The binder, an antibody Fv, covers a loop rich in lysine and threonine, the helical turns on either side of it, and a neighbouring hairpin. This surface belongs to a lipoprotein SmpA/OmlA domain-containing protein from Alteromonadales. Nothing here was tested at the bench: structures and outcomes alike are computed.

Target: MKKGIFAIALSLTTLFGCATSTYSVGTDFPIEKASEIQKGKTTASELSQIFGEPYSKSVISQNEEKWLYFYSAGTAKAQSYIVTMDVKTTGNQKTLDILLKNGVVANYTITQNNNPSSMQVN

Starting design, heavy and light variable domains: VH: QVQLVESGGGLVQPGGSLRLSCAASGFTLRKVEISWVRQAPGKGLEWVSAIRRLLGTTYYADSVKGRFTISRDNSKNTLYLQMNSLRAEDTAVYYCARLAGSDDGDGEFHVWGQGTLVTVSS VL: QSALTQPASVSGSPGQSITISCTGTSSNIGAGDFVSWYQQHPGKAPKLMIYGVSNRASGVSNRFSGSKSGNTASLTISGLQAGDEADYYCSSDDFSTVKDVFGTGTKVEIK

Structure prediction before any mutation:
Amino acid sequence: MKKGIFAIALSLTTLFGCATSTYSVGTDFPIEKASEIQKGKTTASELSQIFGEPYSKSVISQNEEKWLYFYSAGTAKAQSYIVTMDVKTTGNQKTLDILLKNGVVANYTITQNNNPSSMQVN
Amino acid sequence: QVQLVESGGGLVQPGGSLRLSCAASGFTLRKVEISWVRQAPGKGLEWVSAIRRLLGTTYYADSVKGRFTISRDNSKNTLYLQMNSLRAEDTAVYYCARLAGSDDGDGEFHVWGQGTLVTVSS
Amino acid sequence: QSALTQPASVSGSPGQSITISCTGTSSNIGAGDFVSWYQQHPGKAPKLMIYGVSNRASGVSNRFSGSKSGNTASLTISGLQAGDEADYYCSSDDFSTVKDVFGTGTKVEIK
Repeated sequence: MKKGIFAIALSLTTLFGCATSTYSVGTDFPIEKASEIQKGKTTASELSQIFGEPYSKSVISQNEEKWLYFYSAGTAKAQSYIVTMDVKTTGNQKTLDILLKNGVVANYTITQNNNPSSMQVN
Repeated sequence: QVQLVESGGGLVQPGGSLRLSCAASGFTLRKVEISWVRQAPGKGLEWVSAIRRLLGTTYYADSVKGRFTISRDNSKNTLYLQMNSLRAEDTAVYYCARLAGSDDGDGEFHVWGQGTLVTVSS
Repeated sequence: QSALTQPASVSGSPGQSITISCTGTSSNIGAGDFVSWYQQHPGKAPKLMIYGVSNRASGVSNRFSGSKSGNTASLTISGLQAGDEADYYCSSDDFSTVKDVFGTGTKVEIK
């Protein structure tokens, strides 16, 4: 049996064309507690105690700020084919966007996605 | 049935103390904000005090701050108002109430107790 | 804390429409949509009629409607009936104090 052919075949089988990685962006936060926010009453201090430090803060006007809580995590799986490579991602993303007036919650928006995506590389 | 029942009212001399109780049934007191509201004879409604649902932060009207203390015993499903250094101007019917006004997940019901009369007179 | 300003009384005839005003500041009524209206008959606890500026509480007739413009909220009662004769209070959250505030109260009289 020729060693070179077996080694090439073994290298092809060990490479299987599949690579998996994990990723995360932002800091995880208990989005399920967002339903307990009281518009017009919950303060910035209470938000920090419940959700921690936000991912970002933006000044909107003299007495208005926006706080963003953001977390995205998942896995990326790359499948190699002879002439193409497919990349599939699975993961979730959660966002809690809060408008504060004078340090008090005026409104908030929850977005939560568990959307797989894929692409093909030539 | 959701219900709030106040008790502990009565006649007291100026400088005296009383503790009002507000027994809740049909819902879990810790999960909603319940306020104390008072109404002097022939007068309007005056917000007195509230305790936030999750963190238990307490808030007071300026007229009672430093003299009144709101508290909650979750094991007894009961709200309290400790009233010290009472003055003639504190004479009122005291209600405990679920005030609707902000959009939160528990704002779909409202309830007021029957009230308990506190009279401060020498 | 300052009370929200309401007229002391408003009167109307049976079947008429009336409007009760509730004036606050840019820190309460003007800041958000957290206005409520309560009806109180003599000797009874208040009853919620409107919350969130314009939402009717469960079981409240569609003759009651709420609105606001700037720092003033309004409760309109159409088709006045004898049972509408009561005291009416507005209330709001205040974004500067993190407290609730009530209006001064309006007596509705049917003539």

Numbering runs sequentially along each chain, not by an antibody scheme. Binder residues are marked heavy or light; all others belong to the target.

## Heavy 52, 54 and 102

What do heavy p.Arg52Tyr, p.Leu54Thr and p.Ser102Asp do together? In CDR-H2, the arginine salt-bridges Glu46 and hydrogen-bonds to the Lys41 backbone, close to that lysine's positive charge, while the leucine lies against Glu36 and Ile50. The CDR-H3 serine grazes Lys39 and Lys41.

The mutant far outperforms the start in silico and becomes the best design so far. The tyrosine rests on Lys41, the aspartate on Lys39, and the threonine hydrogen-bonds to Thr42 and the Glu36 backbone, which heavy Arg53 releases. Less charge repulsion and better polar pairing may both contribute.

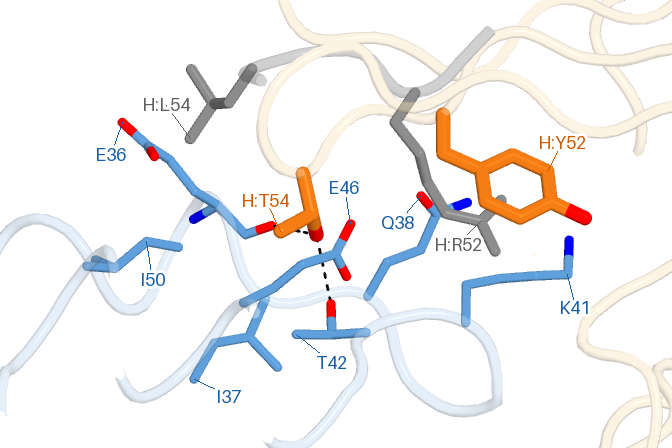
Heavy p.Leu54Thr and p.Arg52Tyr near Glu36, Lys41, Thr42 and Glu46, with old side chains gray, new ones orange and target residues blue. These views use one predicted model apiece and draw its polar contacts as dashes; the text goes by what most predictions agree on, which may be fewer bonds.

## Heavy 52 and 102, light 34

How do heavy p.Tyr52Arg and p.Asp102Ser fare with light p.Phe34Tyr? The heavy residues touch Lys41 and Lys39 respectively, and the CDR-L1 phenylalanine covers Lys39 and Gly40.

The combination is predicted to be strongly deleterious. Light Tyr34 keeps those contacts, the serine finds no steady partner, and the arginine regains Glu46 but again crowds Lys41. Added positive charge beside two lysines is a plausible cause.

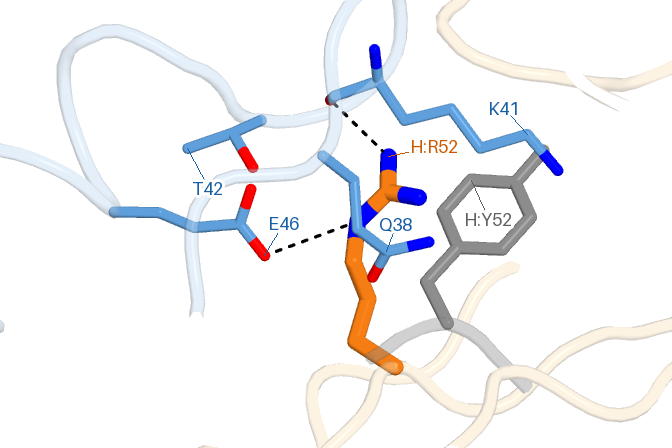
Heavy p.Tyr52Arg with Gln38, Lys41, Thr42 and Glu46.

## Heavy 52, light 98

What follows from heavy p.Tyr52Met and light p.Val98Phe? Both the tyrosine and the CDR-L3 valine lean on Lys41.

This mutant underperforms badly in silico. It has no reliable docked structure, so it is only a guess that reshaping two neighbours of the lysine spoils its fit.

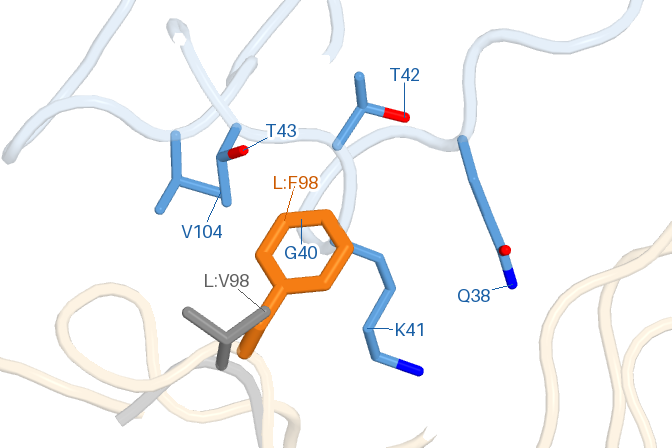
Light p.Val98Phe, overlaid on the earlier pose, near Lys41 and Thr43.

## Heavy 57, light 95

What about heavy p.Thr57Ser with light p.Phe95Tyr? The CDR-H2 threonine hydrogen-bonds to Glu46, and the CDR-L3 ring spans Gly40, Lys101, Val104 and Ala106.

The pair is predicted to be beneficial, and both mutations are carried forward. Those contacts persist, and the tyrosine's backbone adds a hydrogen bond to Asn102. Heavy Asp102 gains Gln38, while light Phe34 loses Gly40. A small resettling may explain the gain, which neither mutation can claim alone.

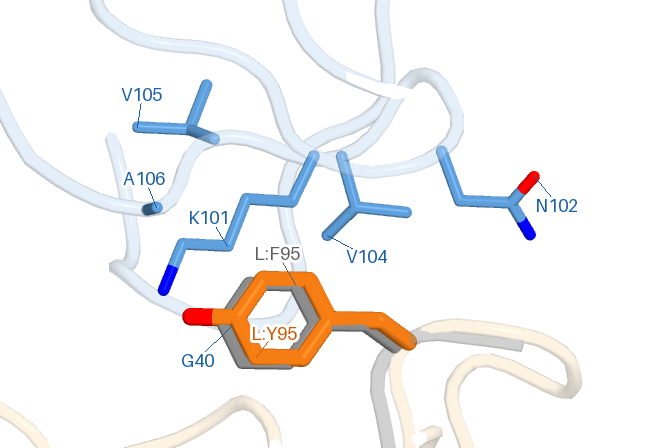
Light p.Phe95Tyr with Gly40, Lys101, Asn102, Val104 and Ala106.

## Light 96

Does light p.Ser96Ala matter? This CDR-L3 serine only brushes Asn102.

The mutation is predicted to be neutral and is not kept. Alanine makes no lasting contact, and the hydroxyl probably contributed little.

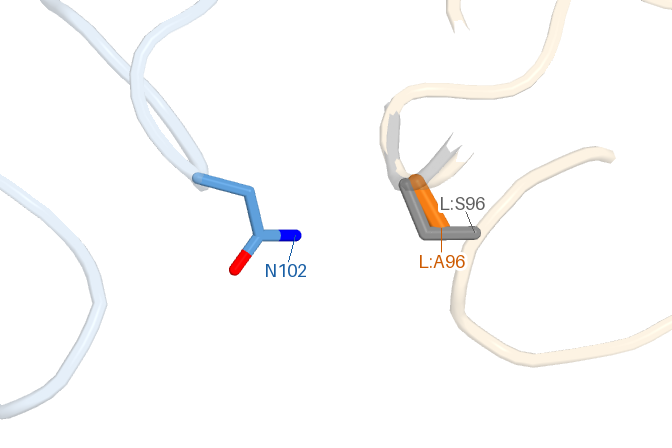
Light p.Ser96Ala beside Asn102.

## Heavy 52 and 55, light 95

What happens with heavy p.Tyr52Gln and p.Leu55Asn plus light p.Tyr95Leu? The heavy tyrosine meets Lys41, the leucine covers Glu46, Gln49 and Ile50, and the light tyrosine lies across Gly40 and the hairpin.

In silico, the mutant falls far below the best design so far. Its placement is uncertain; giving up two rings and a hydrophobic side chain may remove too much packing.

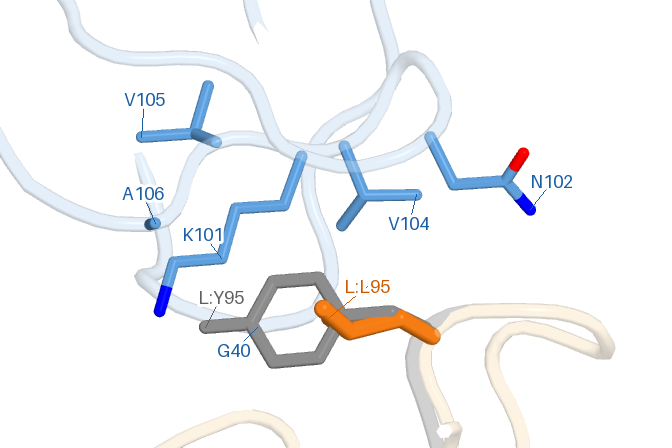
Light p.Tyr95Leu, overlaid on the earlier pose, near Gly40, Lys101 and Val104.

## Heavy 53, 59 and 102

What is the effect of heavy p.Arg53Leu, p.Tyr59Phe and p.Asp102Ala? The CDR-H2 arginine hydrogen-bonds to the Ser35 and Ile37 backbones and, through its own backbone, to Gln38. The tyrosine skims Thr43, and the aspartate touches Gln38 and bonds to the Lys39 backbone.

A strongly deleterious effect is predicted, with no dependable binding mode. All three mutations remove polar groups, so lost hydrogen bonds are a likely cause.

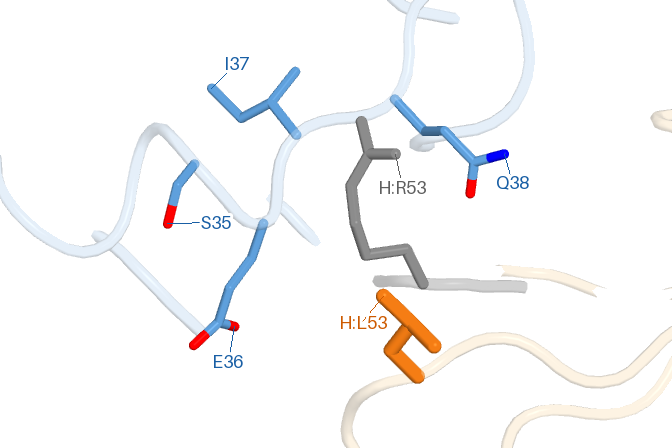
Heavy p.Arg53Leu, overlaid on the earlier pose, along Ser35 to Gln38.

## Heavy 53 and 102, light 34

How does a mutant with heavy p.Arg53Glu, heavy p.Asp102Gly and light p.Phe34Ala behave? The arginine holds the stretch from Ser35 to Gln38, while the aspartate and phenylalanine both meet Lys39.

It underperforms by a wide margin in silico and cannot be placed with confidence. Glutamate cannot donate hydrogen bonds to backbone carbonyls, and the two smaller residues probably leave Lys39 uncovered.

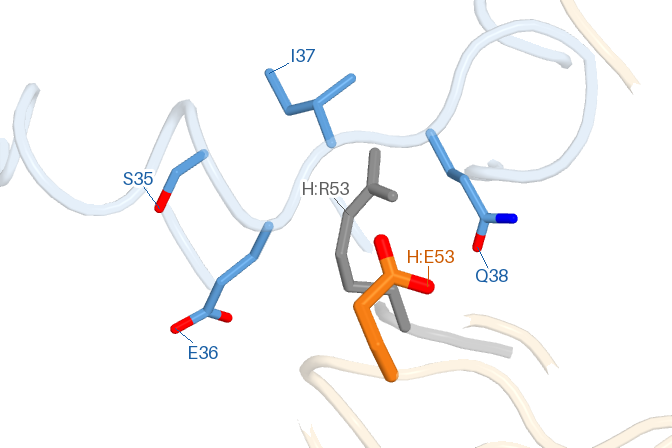
Heavy p.Arg53Glu, overlaid on the earlier pose, along Ser35 to Gln38.

## Heavy 54

What does heavy p.Thr54His do? The threonine sits against Thr42 and Glu46, hydrogen-bonding to Thr42 and the Glu36 backbone.

This single mutation is predicted to be highly deleterious. No trustworthy complex emerges, but the ring may be too bulky to reproduce the small hydroxyl's bonds.

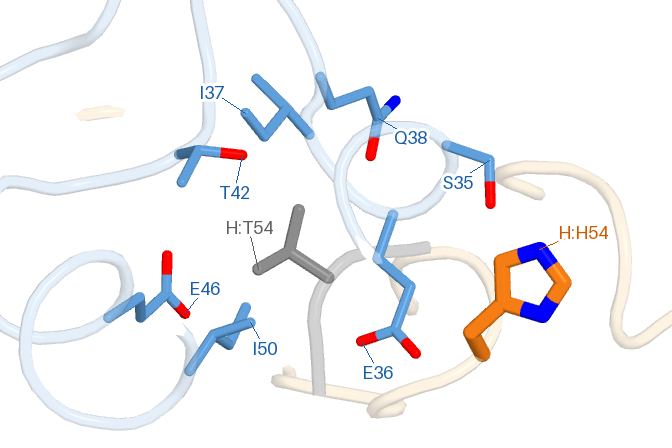
Heavy p.Thr54His, overlaid on the earlier pose, near Glu36, Thr42 and Glu46.

## Light 93

What comes of light p.Asp93Asn? In the best design so far, this CDR-L3 aspartate makes only glancing contact with Gly40 and Lys41.

The mutant outperforms that design in silico and takes its place. Asparagine hydrogen-bonds to the Gly40 backbone, light Phe34 regains Gly40, and light Val98 reaches Thr43. The likely advantage is that an amide can donate a hydrogen bond where a carboxylate cannot.

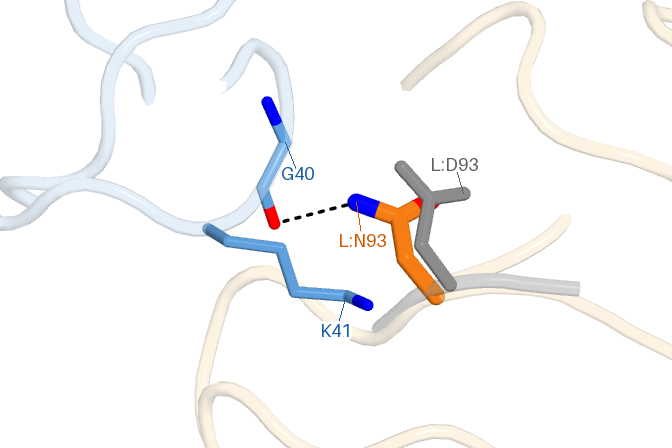
Light p.Asp93Asn with Gly40 and Lys41.

## Heavy 52 and 57, light 95

Where do heavy p.Tyr52Phe, heavy p.Ser57Gly and light p.Tyr95Trp lead? The heavy tyrosine contacts Lys41, the serine bonds to Glu46, and the light tyrosine covers Gly40 and the hairpin.

Together they are predicted to be severely deleterious, leaving the binding geometry unresolved. The loss of the serine's bond, the missing tyrosine hydroxyls or tryptophan's bulk could each be responsible.

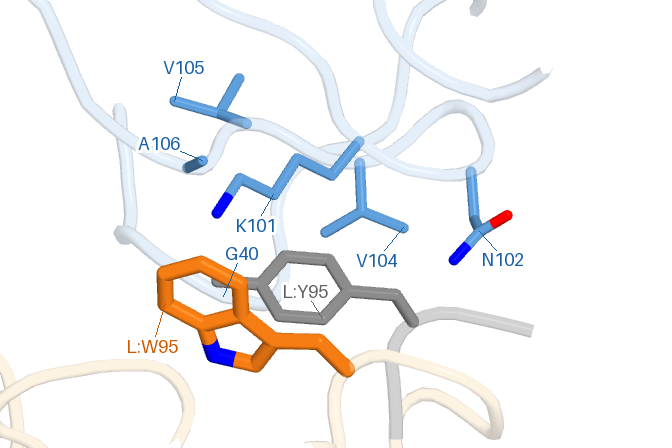
Light p.Tyr95Trp with Gly40, Lys101, Val104 and Ala106.

## Heavy 54 again

What if heavy p.Thr54Leu restores the starting residue? The threonine now bonds to Thr42 and the backbones of Glu36 and Gln38.

The reversion underperforms in silico. Leucine settles against Glu36 and Ile50 without those bonds. This isolates threonine's advantage and suggests that a small polar side chain suits the site better than a hydrophobic one.

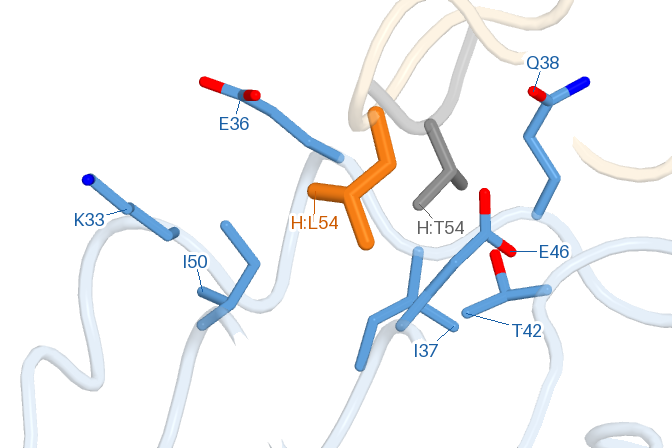
Heavy p.Thr54Leu among Glu36, Gln38, Thr42 and Ile50.

## Light 100

How does light p.Asp100Leu play out? The CDR-L3 aspartate forms a salt bridge with Lys41.

The prediction is strongly deleterious, and no convincing pose is found. Leucine presumably deprives the enclosed lysine of a countercharge it needs.

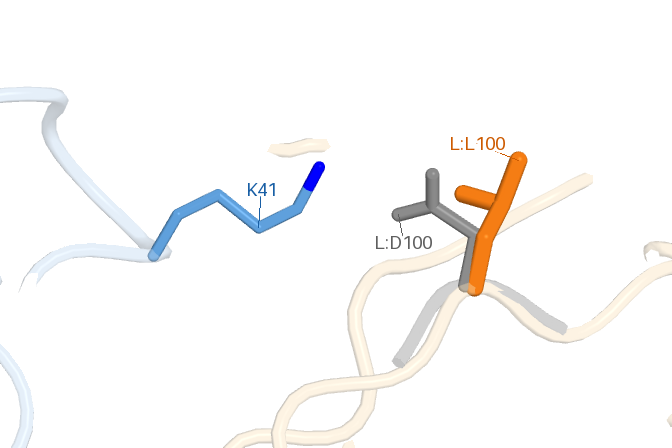
Light p.Asp100Leu, overlaid on the earlier pose, beside Lys41.

## Heavy 57, light 98 and 100

And when heavy p.Ser57Asn and light p.Val98Ala join light p.Asp100Leu? The serine bonds to Glu46, the valine touches Lys41 and Thr43, and the aspartate pairs with Lys41.

This mutant also greatly underperforms in silico, with its docking in doubt. Losing the aspartate was already costly alone, so little can be learned about the other mutations.

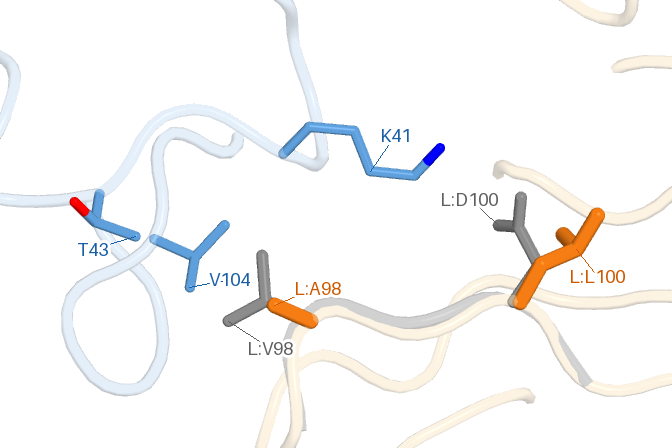
Light p.Val98Ala and p.Asp100Leu, overlaid on the earlier pose, near Lys41 and Thr43.

## Heavy 55

What difference does heavy p.Leu55Ile make? The leucine lies on the helix bearing Glu46, Gln49 and Ile50.

The swap is predicted to be sharply deleterious. Isoleucine touches the same residues, but heavy Thr54 loses its bonds to Thr42 and the Glu36 backbone, while heavy Tyr59 gains one to Glu46. Branching nearer the backbone may shift CDR-H2 and unseat the threonine.

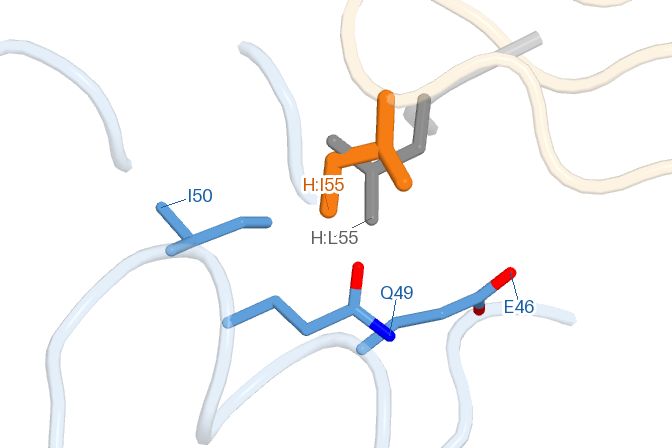
Heavy p.Leu55Ile against Glu46, Gln49 and Ile50.

## What the target wants

The best design overall carries heavy p.Arg52Tyr, p.Leu54Thr, p.Thr57Ser and p.Ser102Asp with light p.Asp93Asn and p.Phe95Tyr. It far outperforms the start in silico, and its interface is predicted with confidence.

Final design: VH: QVQLVESGGGLVQPGGSLRLSCAASGFTLRKVEISWVRQAPGKGLEWVSAIYRTLGSTYYADSVKGRFTISRDNSKNTLYLQMNSLRAEDTAVYYCARLAGDDDGDGEFHVWGQGTLVTVSS VL: QSALTQPASVSGSPGQSITISCTGTSSNIGAGDFVSWYQQHPGKAPKLMIYGVSNRASGVSNRFSGSKSGNTASLTISGLQAGDEADYYCSSNDYSTVKDVFGTGTKVEIK

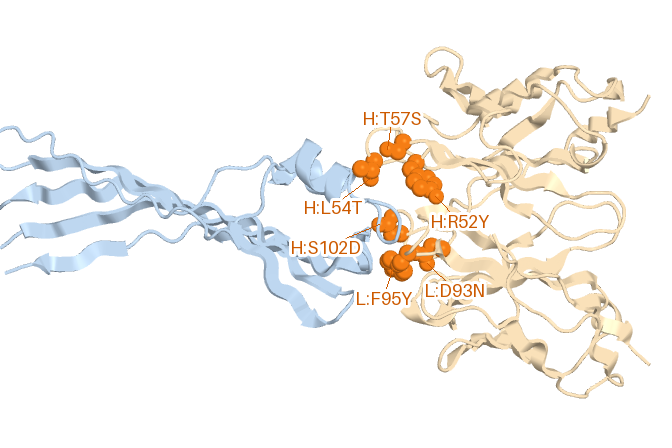
The final complex, target pale blue and binder pale orange, with side chains that differ from the start as orange spheres.

The predictions favor surrounding Lys41 with acids, light Asp100 and the unvaried heavy Glu33, and with packing from heavy Tyr52 and light Val98. They favor hydrogen-bond donors for the loop's backbone: a small hydroxyl at heavy 54 and an amide at light 93. Heavy 55 prefers leucine to isoleucine on the helix.

Support is less direct, coming from combined mutations, for arginine at heavy 53, serine at heavy 57 facing Glu46, aspartate at heavy 102 and phenylalanine at light 34 beside Lys39, and tyrosine at light 95 across the hairpin.

The predictions argue against bulk at heavy 54, beta-branching at heavy 55, a hydrophobic replacement for light Asp100 and, more tentatively, positive charge next to Lys41.